The target is the transcription elongation factor GreA/GreB C-terminal domain-containing protein from Paenibacillus.

Target sequence: MNHSALLQGSNTQLVNQLVFFDEEKQSFLKKYIPDDAKERNKVDQVLNMYTASLENIIAESSRESLNSKVLIGSQVTLRYLDDGYEEQYSIVFPHMTDPSKNWISFLSPIGLQLLMTTMGEVCEFIVPSGSIEVTITEIKYMNSGEINKY

Starting minibinder sequence: MSYVEFLRALQRLIASLQAQIDYYEANADPEDEGDRRILEDLRRAHRRAERRFEFIYYGAYREVRAAMQ

The two are predicted to dock like this:
Amino acid sequence: MNHSALLQGSNTQLVNQLVFFDEEKQSFLKKYIPDDAKERNKVDQVLNMYTASLENIIAESSRESLNSKVLIGSQVTLRYLDDGYEEQYSIVFPHMTDPSKNWISFLSPIGLQLLMTTMGEVCEFIVPSGSIEVTITEIKYMNSGEINKY
Amino acid sequence: MSYVEFLRALQRLIASLQAQIDYYEANADPEDEGDRRILEDLRRAHRRAERRFEFIYYGAYREVRAAMQ
């Protein structure tokens, strides 16, 4: 498969996400956040911003734009500021999570905060034990953004 | 292994590493290079396991976190 076909496959996956969020977003959010309308509205607002970013990335249609922001389907390399250690996490739909592979849900606190961040950005994650600060040192779309038939 | 089971296994690993650190802090010869290396390796592994736990725990959606309590 040539580079153009691989890029088109990734763009098709992102178009599928746009269509899904246009057509199924409310039922999806009700399924995963059934009892908290405030949280559903918060996530809905994040997803509106996300789909606007997707539209721009798809329109540019390049490897560089595909890896320019953290998307659902991206692998992200995080470097911890305190000791320089690096770890990789993948952001996926909830059905695809796998903690043994560091595949985390885009609906999670960490996943939502990472969406749409860019290379070199410093992120602070507030947890009960304090704060964890990282830099984003690599973003790579790994075609793991399939919607999956939840 | 479920998401919850993985988190609990990671908690057990963190506790085991802490117990080993406590043992070596109490019993190791600080002048012995081998003992220093073991303690340094344990501390590094413990720190990495703790950070991974935070990311996996807060990388789970809320029903998984609720099940951990």
């Amino acid at each position: 498969m040539n580079h153009s076909a691989l890029l088109q496959g990734s763009n098709t996956q992102l178009v599928n996400q746009l269509v899904f969020f246009d057509e199924e977003k409310q039922s999806f959010l009700k399924k995963y956040i059934p009892d908290d309308a405030k949280e559903r509205n918060k996530v809905d607002q994040v997803l509106n911003m996300y789909t606007a970013s997707l539209e721009n990335i798809i329109a540019e249609s390049s490897r560089e734009s595909l890896n320019s922001k953290v998307l659902i389907g991206s692998q992200v390399t995080l470097r911890y500021l305190d000791d320089g250690y690096e770890e990789q996490y993948s952001i996926v739909f909830p059905h695809m999570t796998d903690p043994s592979k560091n595949w985390i849900s885009f609906l999670s606190p960490i996943g939502l905060q990472l969406l749409m961040t860019t290379m070199g950005e410093v992120c602070e994650f507030i947890v009960p034990s304090g704060s964890i600060e990282v830099t984003i040192t690599e973003i790579k779309y790994m075609n793991s953004g399939e919607i999956n038939k939840y | 292994m479920s998401y919850v089971e993985f988190l609990r296994a990671l908690q057990r690993l963190i506790a085991s590493l802490q117990a080993q650190i406590d043992y070596y802090e109490a019993n190791a010869d600080p002048e012995d290079e081998g003992d220093r290396r073991i303690l340094e390796d344990l501390r590094r592994a413990h720190r990495r396991a703790e950070r991974r736990f935070e990311f996996i725990y807060y990388g789970a959606y809320r029903e998984v976190r609720a099940a951990m309590q």

All structures and outcomes here are computed predictions rather than measurements.

## Mutant 1: Y58N

Q: Imagine a binder that differs from the starting design only by Y58N. How would its predicted affinity compare?

A: It is roughly unchanged, so the starting design stays. In the binder's second helix, Tyr58 rests against target Ile110, Val127 and Pro128. Asparagine loses the Val127 and Pro128 contacts but still touches Ile110 and keeps the backbone hydrogen bonds to target Ser108 and Ile110. This suggests that the backbone matters more here than the ring.

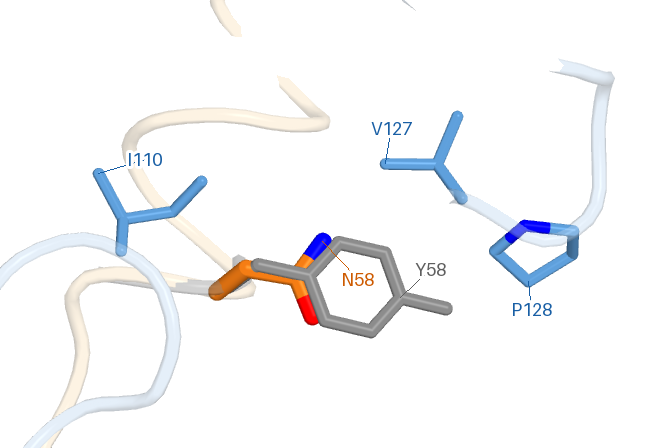
Y58N is shown near target Ile110, Val127 and Pro128, with the old side chain gray, the new one orange and target residues blue. These views use one predicted model apiece and draw its polar contacts as dashes; some don't hold up in repeat predictions, and the text doesn't count them.

## Mutant 2: R51M

Q: Would R51M be expected to bind less well than the best design so far?

A: Yes, it is predicted to bind less well. Binder Arg51, in the second helix, lies against target Tyr80 and forms salt bridges with Asp82 and Asp83. Methionine keeps the Tyr80 contact and reaches target Phe125 and Ile132, but cannot pair with the acids. Nearby contacts shift too, with Asp83 exchanging binder Arg47 for Arg48. The added hydrophobic contact apparently cannot replace the charge.

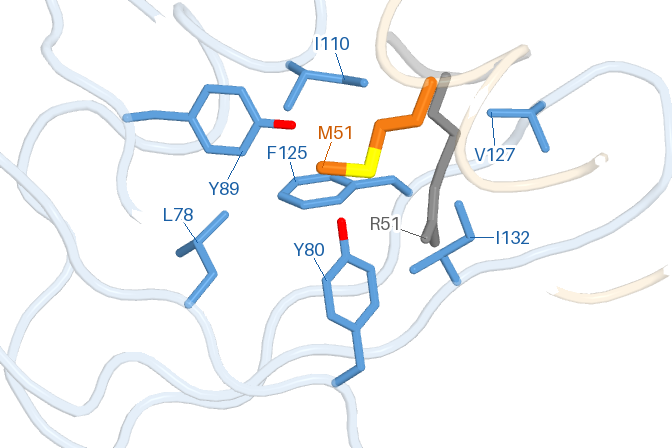
R51M is shown with the old binder laid onto the new pose, near target Tyr80, Phe125 and Ile132.

## Mutant 3: R51D

Q: Would R51D tighten or loosen the modelled grip on the target?

A: The prediction is a much looser grip. This mutant cannot be placed reliably on the target, so its contacts are unknown. A likely cause is repulsion, since the mutation puts a negative charge where arginine pairs with target Asp82 and Asp83.

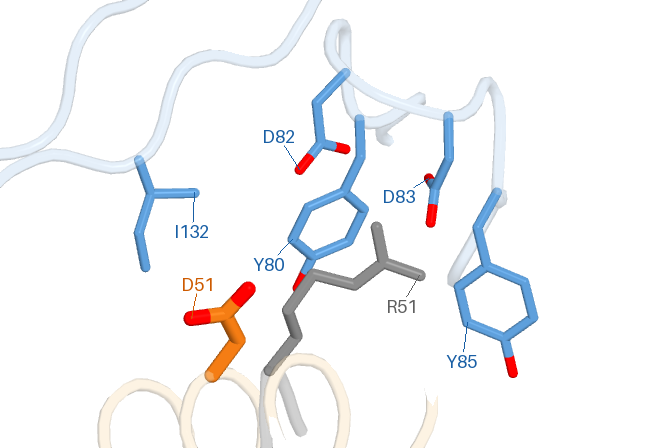
R51D is shown with target Tyr80, Asp82 and Asp83.

## Mutant 4: R52L

Q: Suppose the only change is R52L. Where does the predicted affinity land?

A: Far below that of the best design so far. From the second helix, binder Arg52 hydrogen-bonds to target Asn102 and the backbone of Pro99 and Ser100. A leucine side chain cannot donate hydrogen bonds, which may explain the drop, although the mutant's modelled position is too uncertain to inspect.

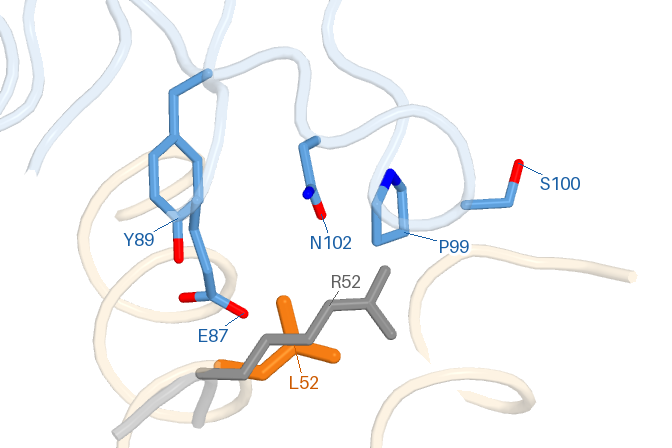
R52L appears beside target Pro99, Ser100 and Asn102.

## Mutant 5: R48Q

Q: Is R48Q predicted to weaken binding?

A: No, it is expected to bind about as well, and it is not carried forward. Binder Arg48, also in the second helix, leans on target Tyr85, and glutamine does the same. This contact does not seem to need a positive charge.

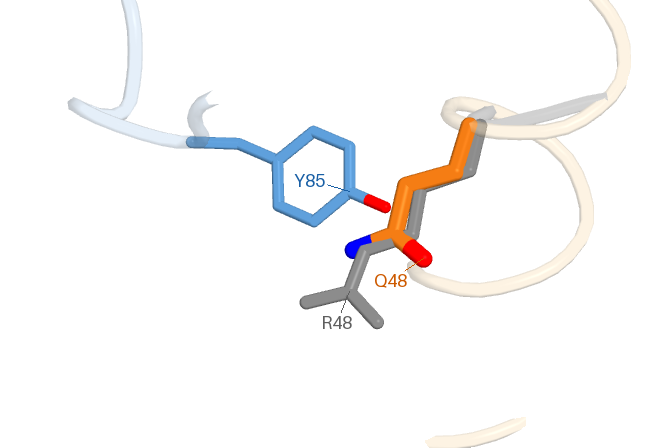
R48Q is drawn next to target Tyr85.

## Mutant 6: E54F

Q: Does E54F strengthen or weaken the predicted hold?

A: It strengthens the predicted hold greatly, and this mutant becomes the best design so far. Binder Glu54, in the second helix, hydrogen-bonds to target Ser129 while lying against the hydrophobic Val127 and Ile132. Phenylalanine gives up that bond, keeps those hydrophobic neighbours and adds target Ile110 and Phe125. A nonpolar side chain probably suits this greasy patch much better than a charged one, even though binder Tyr58 loses touch with target Val127 and Pro128.

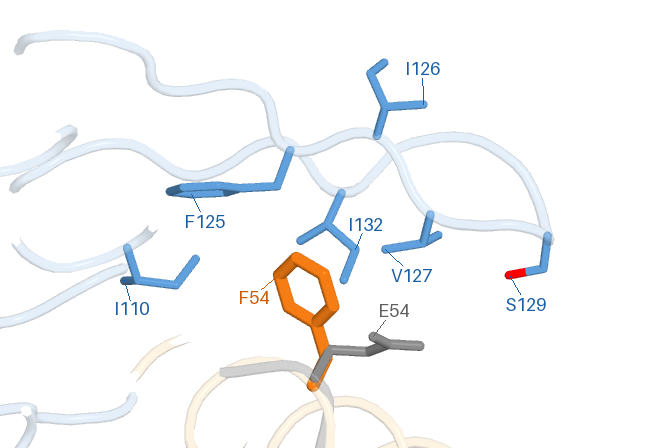
E54F is shown among target Ile110, Phe125, Val127, Ser129 and Ile132.

## Mutant 7: A60Q

Q: Picture the best design so far, now carrying E54F, with A60Q added. How does its computed affinity compare?

A: It is lower, so alanine stays. Binder Ala60, in the loop after the second helix, only grazes target Ser108 and Pro109. Glutamine gains a hydrogen bond to target Thr97, and binder Tyr61 gains contact with target Ile33. These added contacts do not explain the decline.

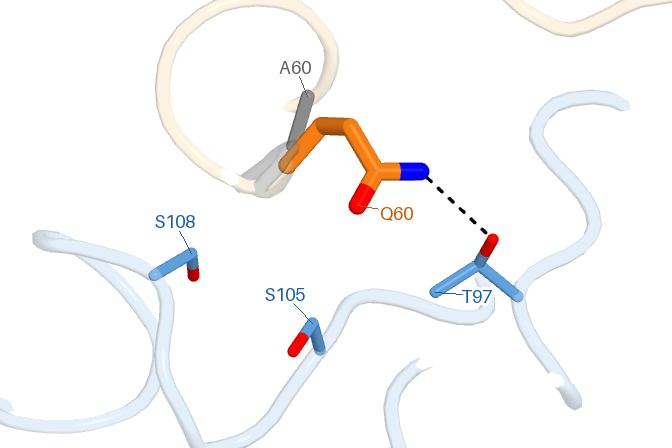
A60Q appears with target Thr97, Ser105 and Ser108.

## Mutant 8: Y3I

Q: Would Y3I be predicted to bind less well than the best design so far?

A: Yes, far less well. Binder Tyr3, in the first helix, sits against target Thr97 and Pro99. Isoleucine touches the same residues, while binder Ile56 loses contact with target Asn102. The contacts say little about so large a drop, but a short, branched side chain may cover this surface less well than a flat ring.

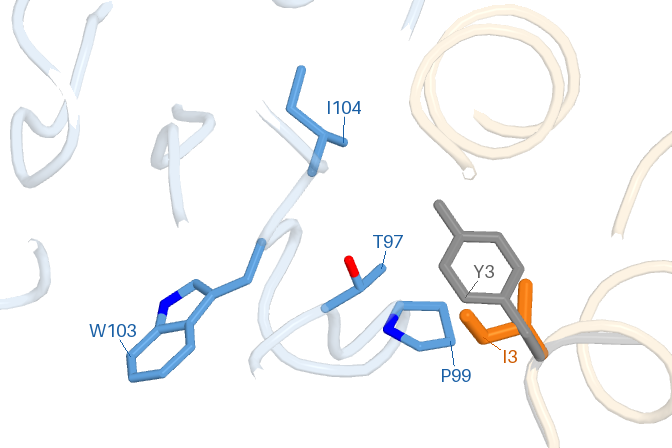
Y3I is shown near target Thr97, Pro99, Trp103 and Ile104.

## Mutant 9: R51I

Q: Would R51I tighten or loosen the predicted grip?

A: Loosen it, by a wide margin. Isoleucine at binder position 51 still meets target Tyr80, but the salt bridges to Asp82 and Asp83 disappear. Together with the methionine and aspartate mutants, this points to positive charge as the feature that matters.

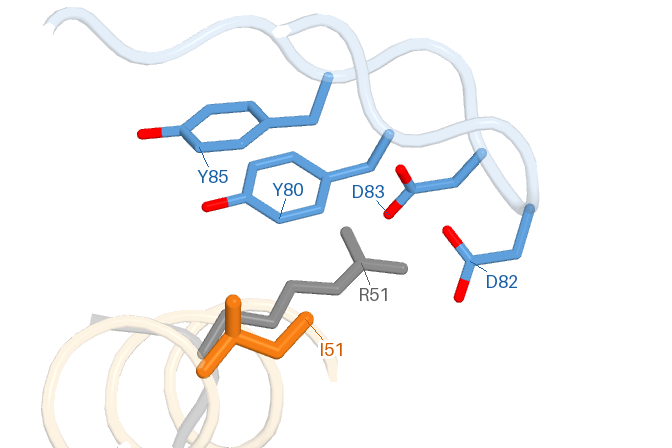
R51I is drawn with target Tyr80, Asp82, Asp83 and Tyr85.

## Mutant 10: A60R

Q: Imagine changing only A60R in the best design so far. What happens to the predicted affinity?

A: It falls sharply. Arginine in the binder's loop makes only glancing contact with target Pro94, Thr97 and Ser108, and binder Arg65, in the third helix, comes away from target Pro109. Since glutamine also fares worse than alanine, this position may favor a small side chain.

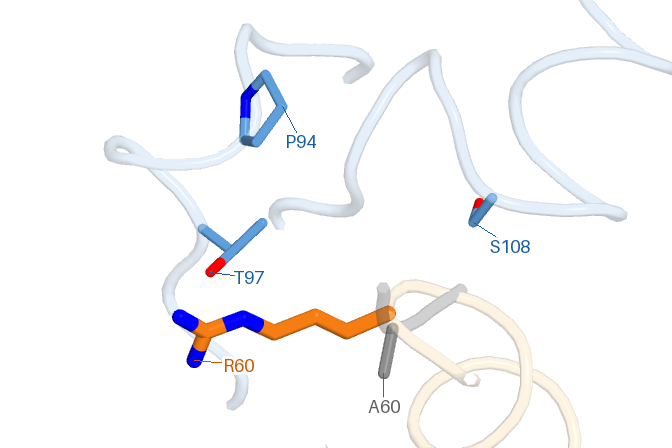
A60R appears near target Pro94, Thr97 and Ser108.

## Mutant 11: R52Q

Q: Is weaker binding expected from R52Q?

A: Yes, predicted binding is weaker. Glutamine at binder position 52 merely brushes target Glu87, Tyr89, Pro99 and Asn102, making none of arginine's hydrogen bonds. Polarity alone seems insufficient, perhaps because the bonds depend on arginine's reach and broad guanidinium tip.

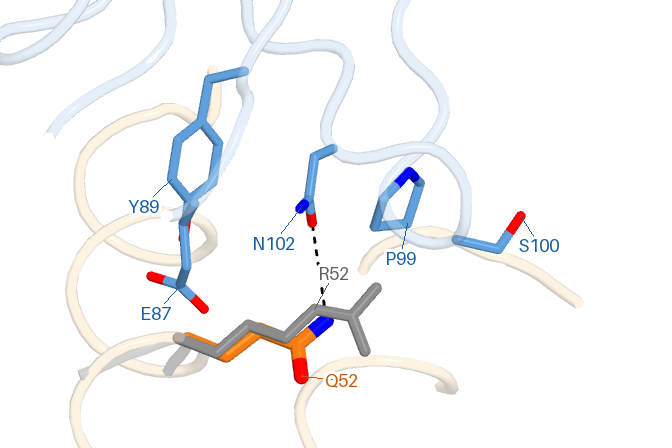
R52Q is shown with target Glu87, Tyr89, Pro99, Ser100 and Asn102.

## Mutant 12: Y58E

Q: Does Y58E make the modelled hold firmer or looser?

A: The modelled hold is looser. Glutamate at binder position 58 still touches target Ile110 and bonds through its backbone to Ser108, but the backbone-to-backbone hydrogen bond with Ile110 is gone. Asparagine keeps that bond and is tolerated in the starting design, so the lost bond, or a charge beside a hydrophobic residue, may be responsible.

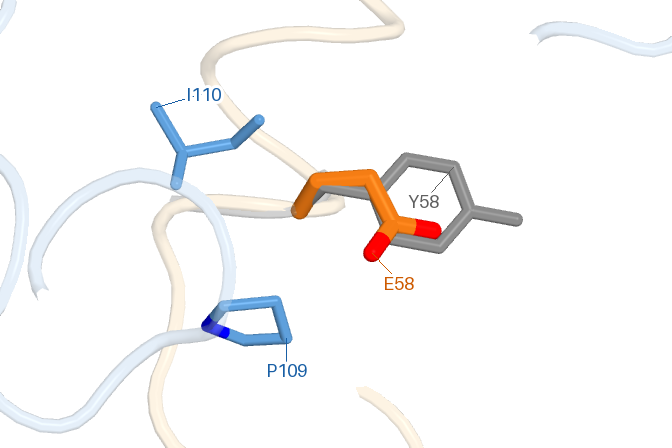
Y58E is drawn beside target Pro109 and Ile110.

## Mutant 13: Y3F

Q: Consider a binder that differs from the best design so far only by Y3F. How does its expected affinity compare?

A: It is lower. Phenylalanine at binder position 3 meets target Thr97 and Pro99 just as tyrosine does, so the contacts leave the loss unexplained. The drop is smaller than with isoleucine, suggesting that both the ring and its hydroxyl contribute.

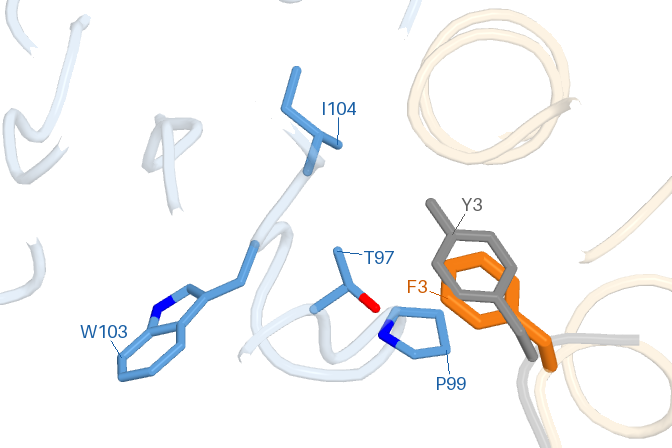
Y3F appears with target Thr97, Pro99, Trp103 and Ile104.

## Mutant 14: F6S

Q: Would F6S lower the predicted affinity?

A: Yes, greatly. Binder Phe6, about a turn from Tyr3 in the first helix, covers target Pro99 and Ser100, whereas serine reaches only Pro99. Aromatic rings often stack well against proline, and a small polar side chain probably leaves much of that surface uncovered.

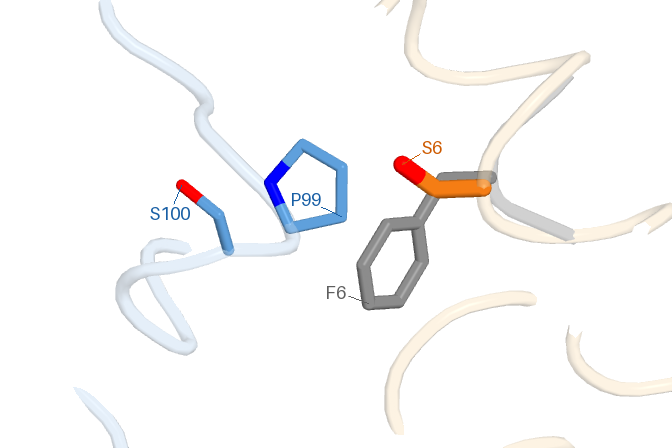
F6S is shown next to target Pro99 and Ser100.

## Mutant 15: I56L

Q: Would I56L tighten or loosen the computed grip?

A: Tighten it, so I56L joins E54F in the best design so far. Binder Ile56, in the second helix, contacts target Pro99 and Asn102, while leucine retains only Pro99. That does not account for the gain. Leucine branches farther from the backbone and generally suits helices better, which may help here.

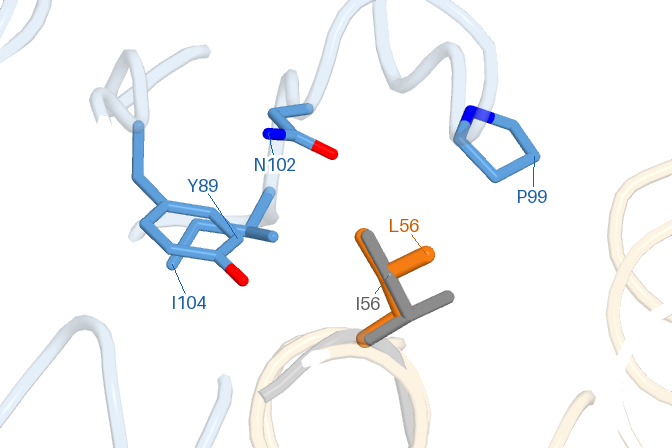
I56L is drawn among target Tyr89, Pro99, Asn102 and Ile104.

## Mutant 16: R52V

Q: Suppose R52V is added to the E54F+I56L design. How does the predicted affinity compare?

A: It is lower, so arginine stays. In this design, binder Arg52 hydrogen-bonds to target Asn102 and the backbone of Pro99. Valine just skims target Glu87 and Tyr89. Leucine, glutamine and valine all fall short, consistent with a need for a long hydrogen-bond donor.

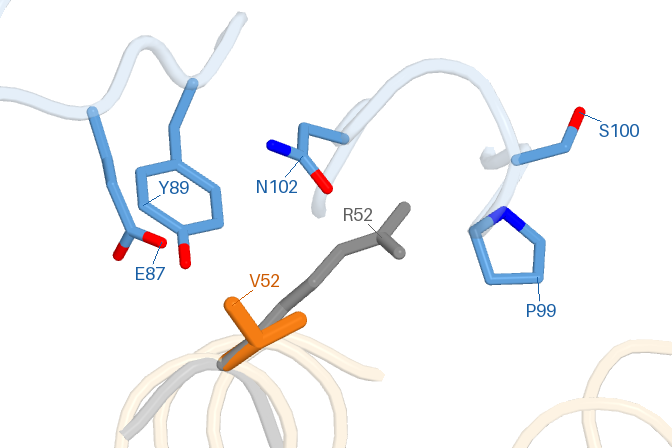
R52V appears near target Glu87, Tyr89, Pro99 and Asn102.

## Mutant 17: Y61P

Q: Would Y61P be expected to bind less well than the best design so far?

A: No, it is predicted to bind better, and it is carried forward. Binder Tyr61, in the loop, touches target Tyr32 and Leu107 and hydrogen-bonds to the backbone of Tyr32 and Ile33. Proline trades these for contact with target Thr97 and Ser105. The gain may come from that new fit or from proline's restricted backbone steadying the loop.

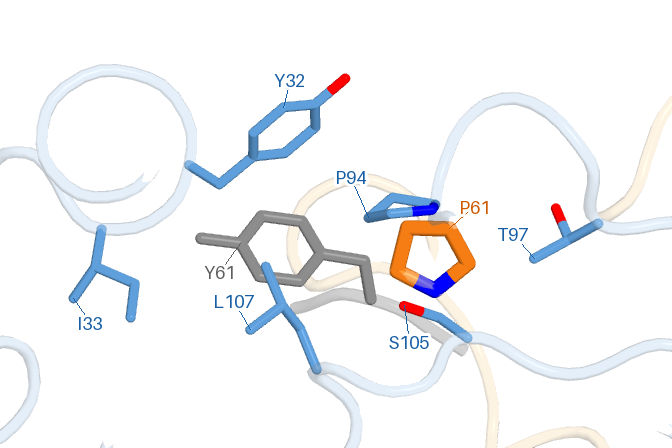
Y61P is shown with target Tyr32, Ile33, Thr97, Ser105 and Leu107.

## Mutant 18: F54L

Q: In the E54F+I56L+Y61P design, would F54L tighten or loosen the predicted grip?

A: Neither, likely, and phenylalanine stays. Binder Phe54 contacts target Ile110, Phe125, Val127 and Ile132, while leucine keeps only Ile132. Its neighbours may compensate, as binder Phe55 gains target Ile132 and binder Tyr58 regains target Val127 and Pro128. Hydrophobic character seems to matter more at position 54 than an aromatic ring.

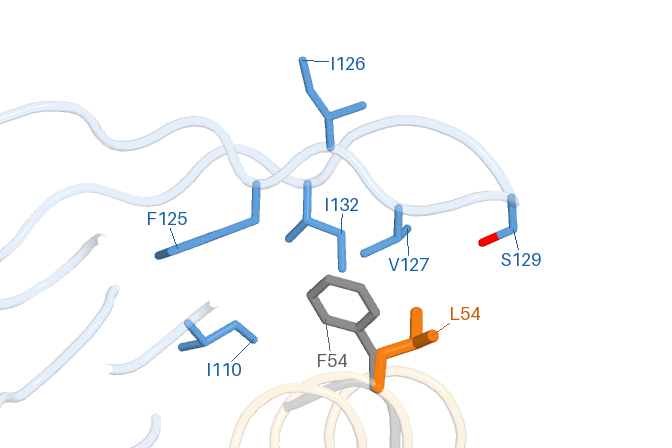
F54L is drawn among target Ile110, Phe125, Val127 and Ile132.

## Mutant 19: R48Y

Q: Imagine the best design so far with R48Y as its only change. How would its modelled affinity compare?

A: It is comparable, and the mutation is not kept. Tyrosine at binder position 48 rests on target Tyr85, as arginine and glutamine do. With such different side chains faring alike, the position appears tolerant.

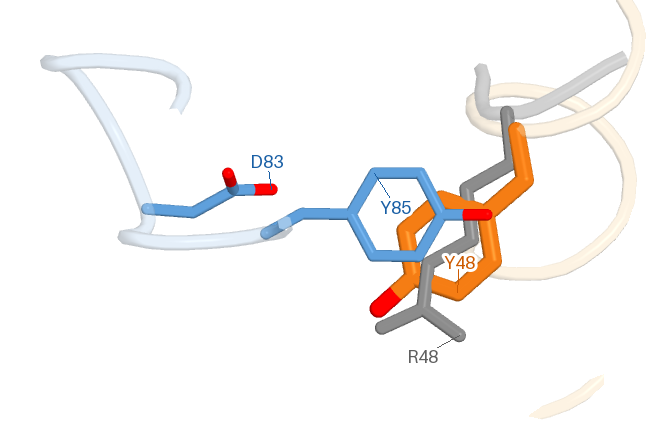
R48Y appears beside target Asp83 and Tyr85.

## What the predictions favor

The best design overall carries E54F+I56L+Y61P and is predicted to bind far better than the starting design, with a confidently modelled interface.

Final sequence: MSYVEFLRALQRLIASLQAQIDYYEANADPEDEGDRRILEDLRRAHRRAERRFFFLYYGAPREVRAAMQ

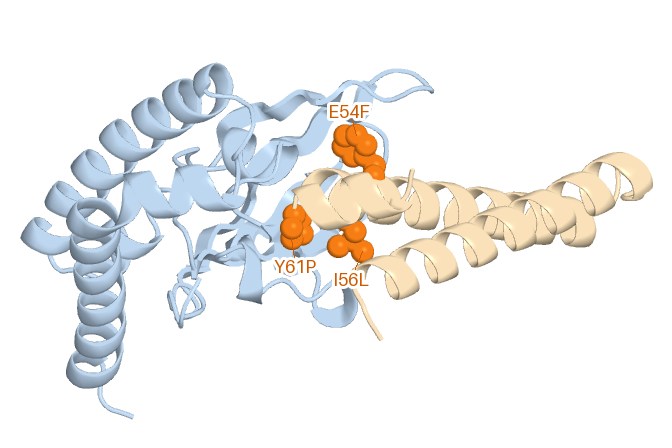
The whole final complex is shown with the target pale blue, the binder pale orange and the side chains of E54F+I56L+Y61P as orange spheres.

The predictions favor a hydrophobic centre on the binder's second helix. Position 54 does well with phenylalanine or leucine facing the target patch around Phe125, Val127 and Ile132, and position 56 prefers leucine to isoleucine. Between them, binder Phe55 nestles among target Leu78, Tyr80, Tyr89, Ile110 and Phe125, although no mutant tests it.

Around that centre, they favor specific polar partners: binder Arg51 for target Asp82 and Asp83, and binder Arg52 for target Asn102 and the Pro99 backbone. The backbone of binder residues 58 and 59 adds hydrogen bonds to target Ser105, Ser108 and Ile110. In the first helix, the aromatic Tyr3 and Phe6 are preferred over the alternatives tried against target Pro99. The binder's loop does best with alanine at 60 and proline at 61, while its position 48 accepts varied side chains.

The changes to avoid in the binder, going by these predictions, are replacing arginine at 51 or 52, placing an acid at 51, 54 or 58, putting a long side chain at 60, and giving up tyrosine at 3 or the ring at 6.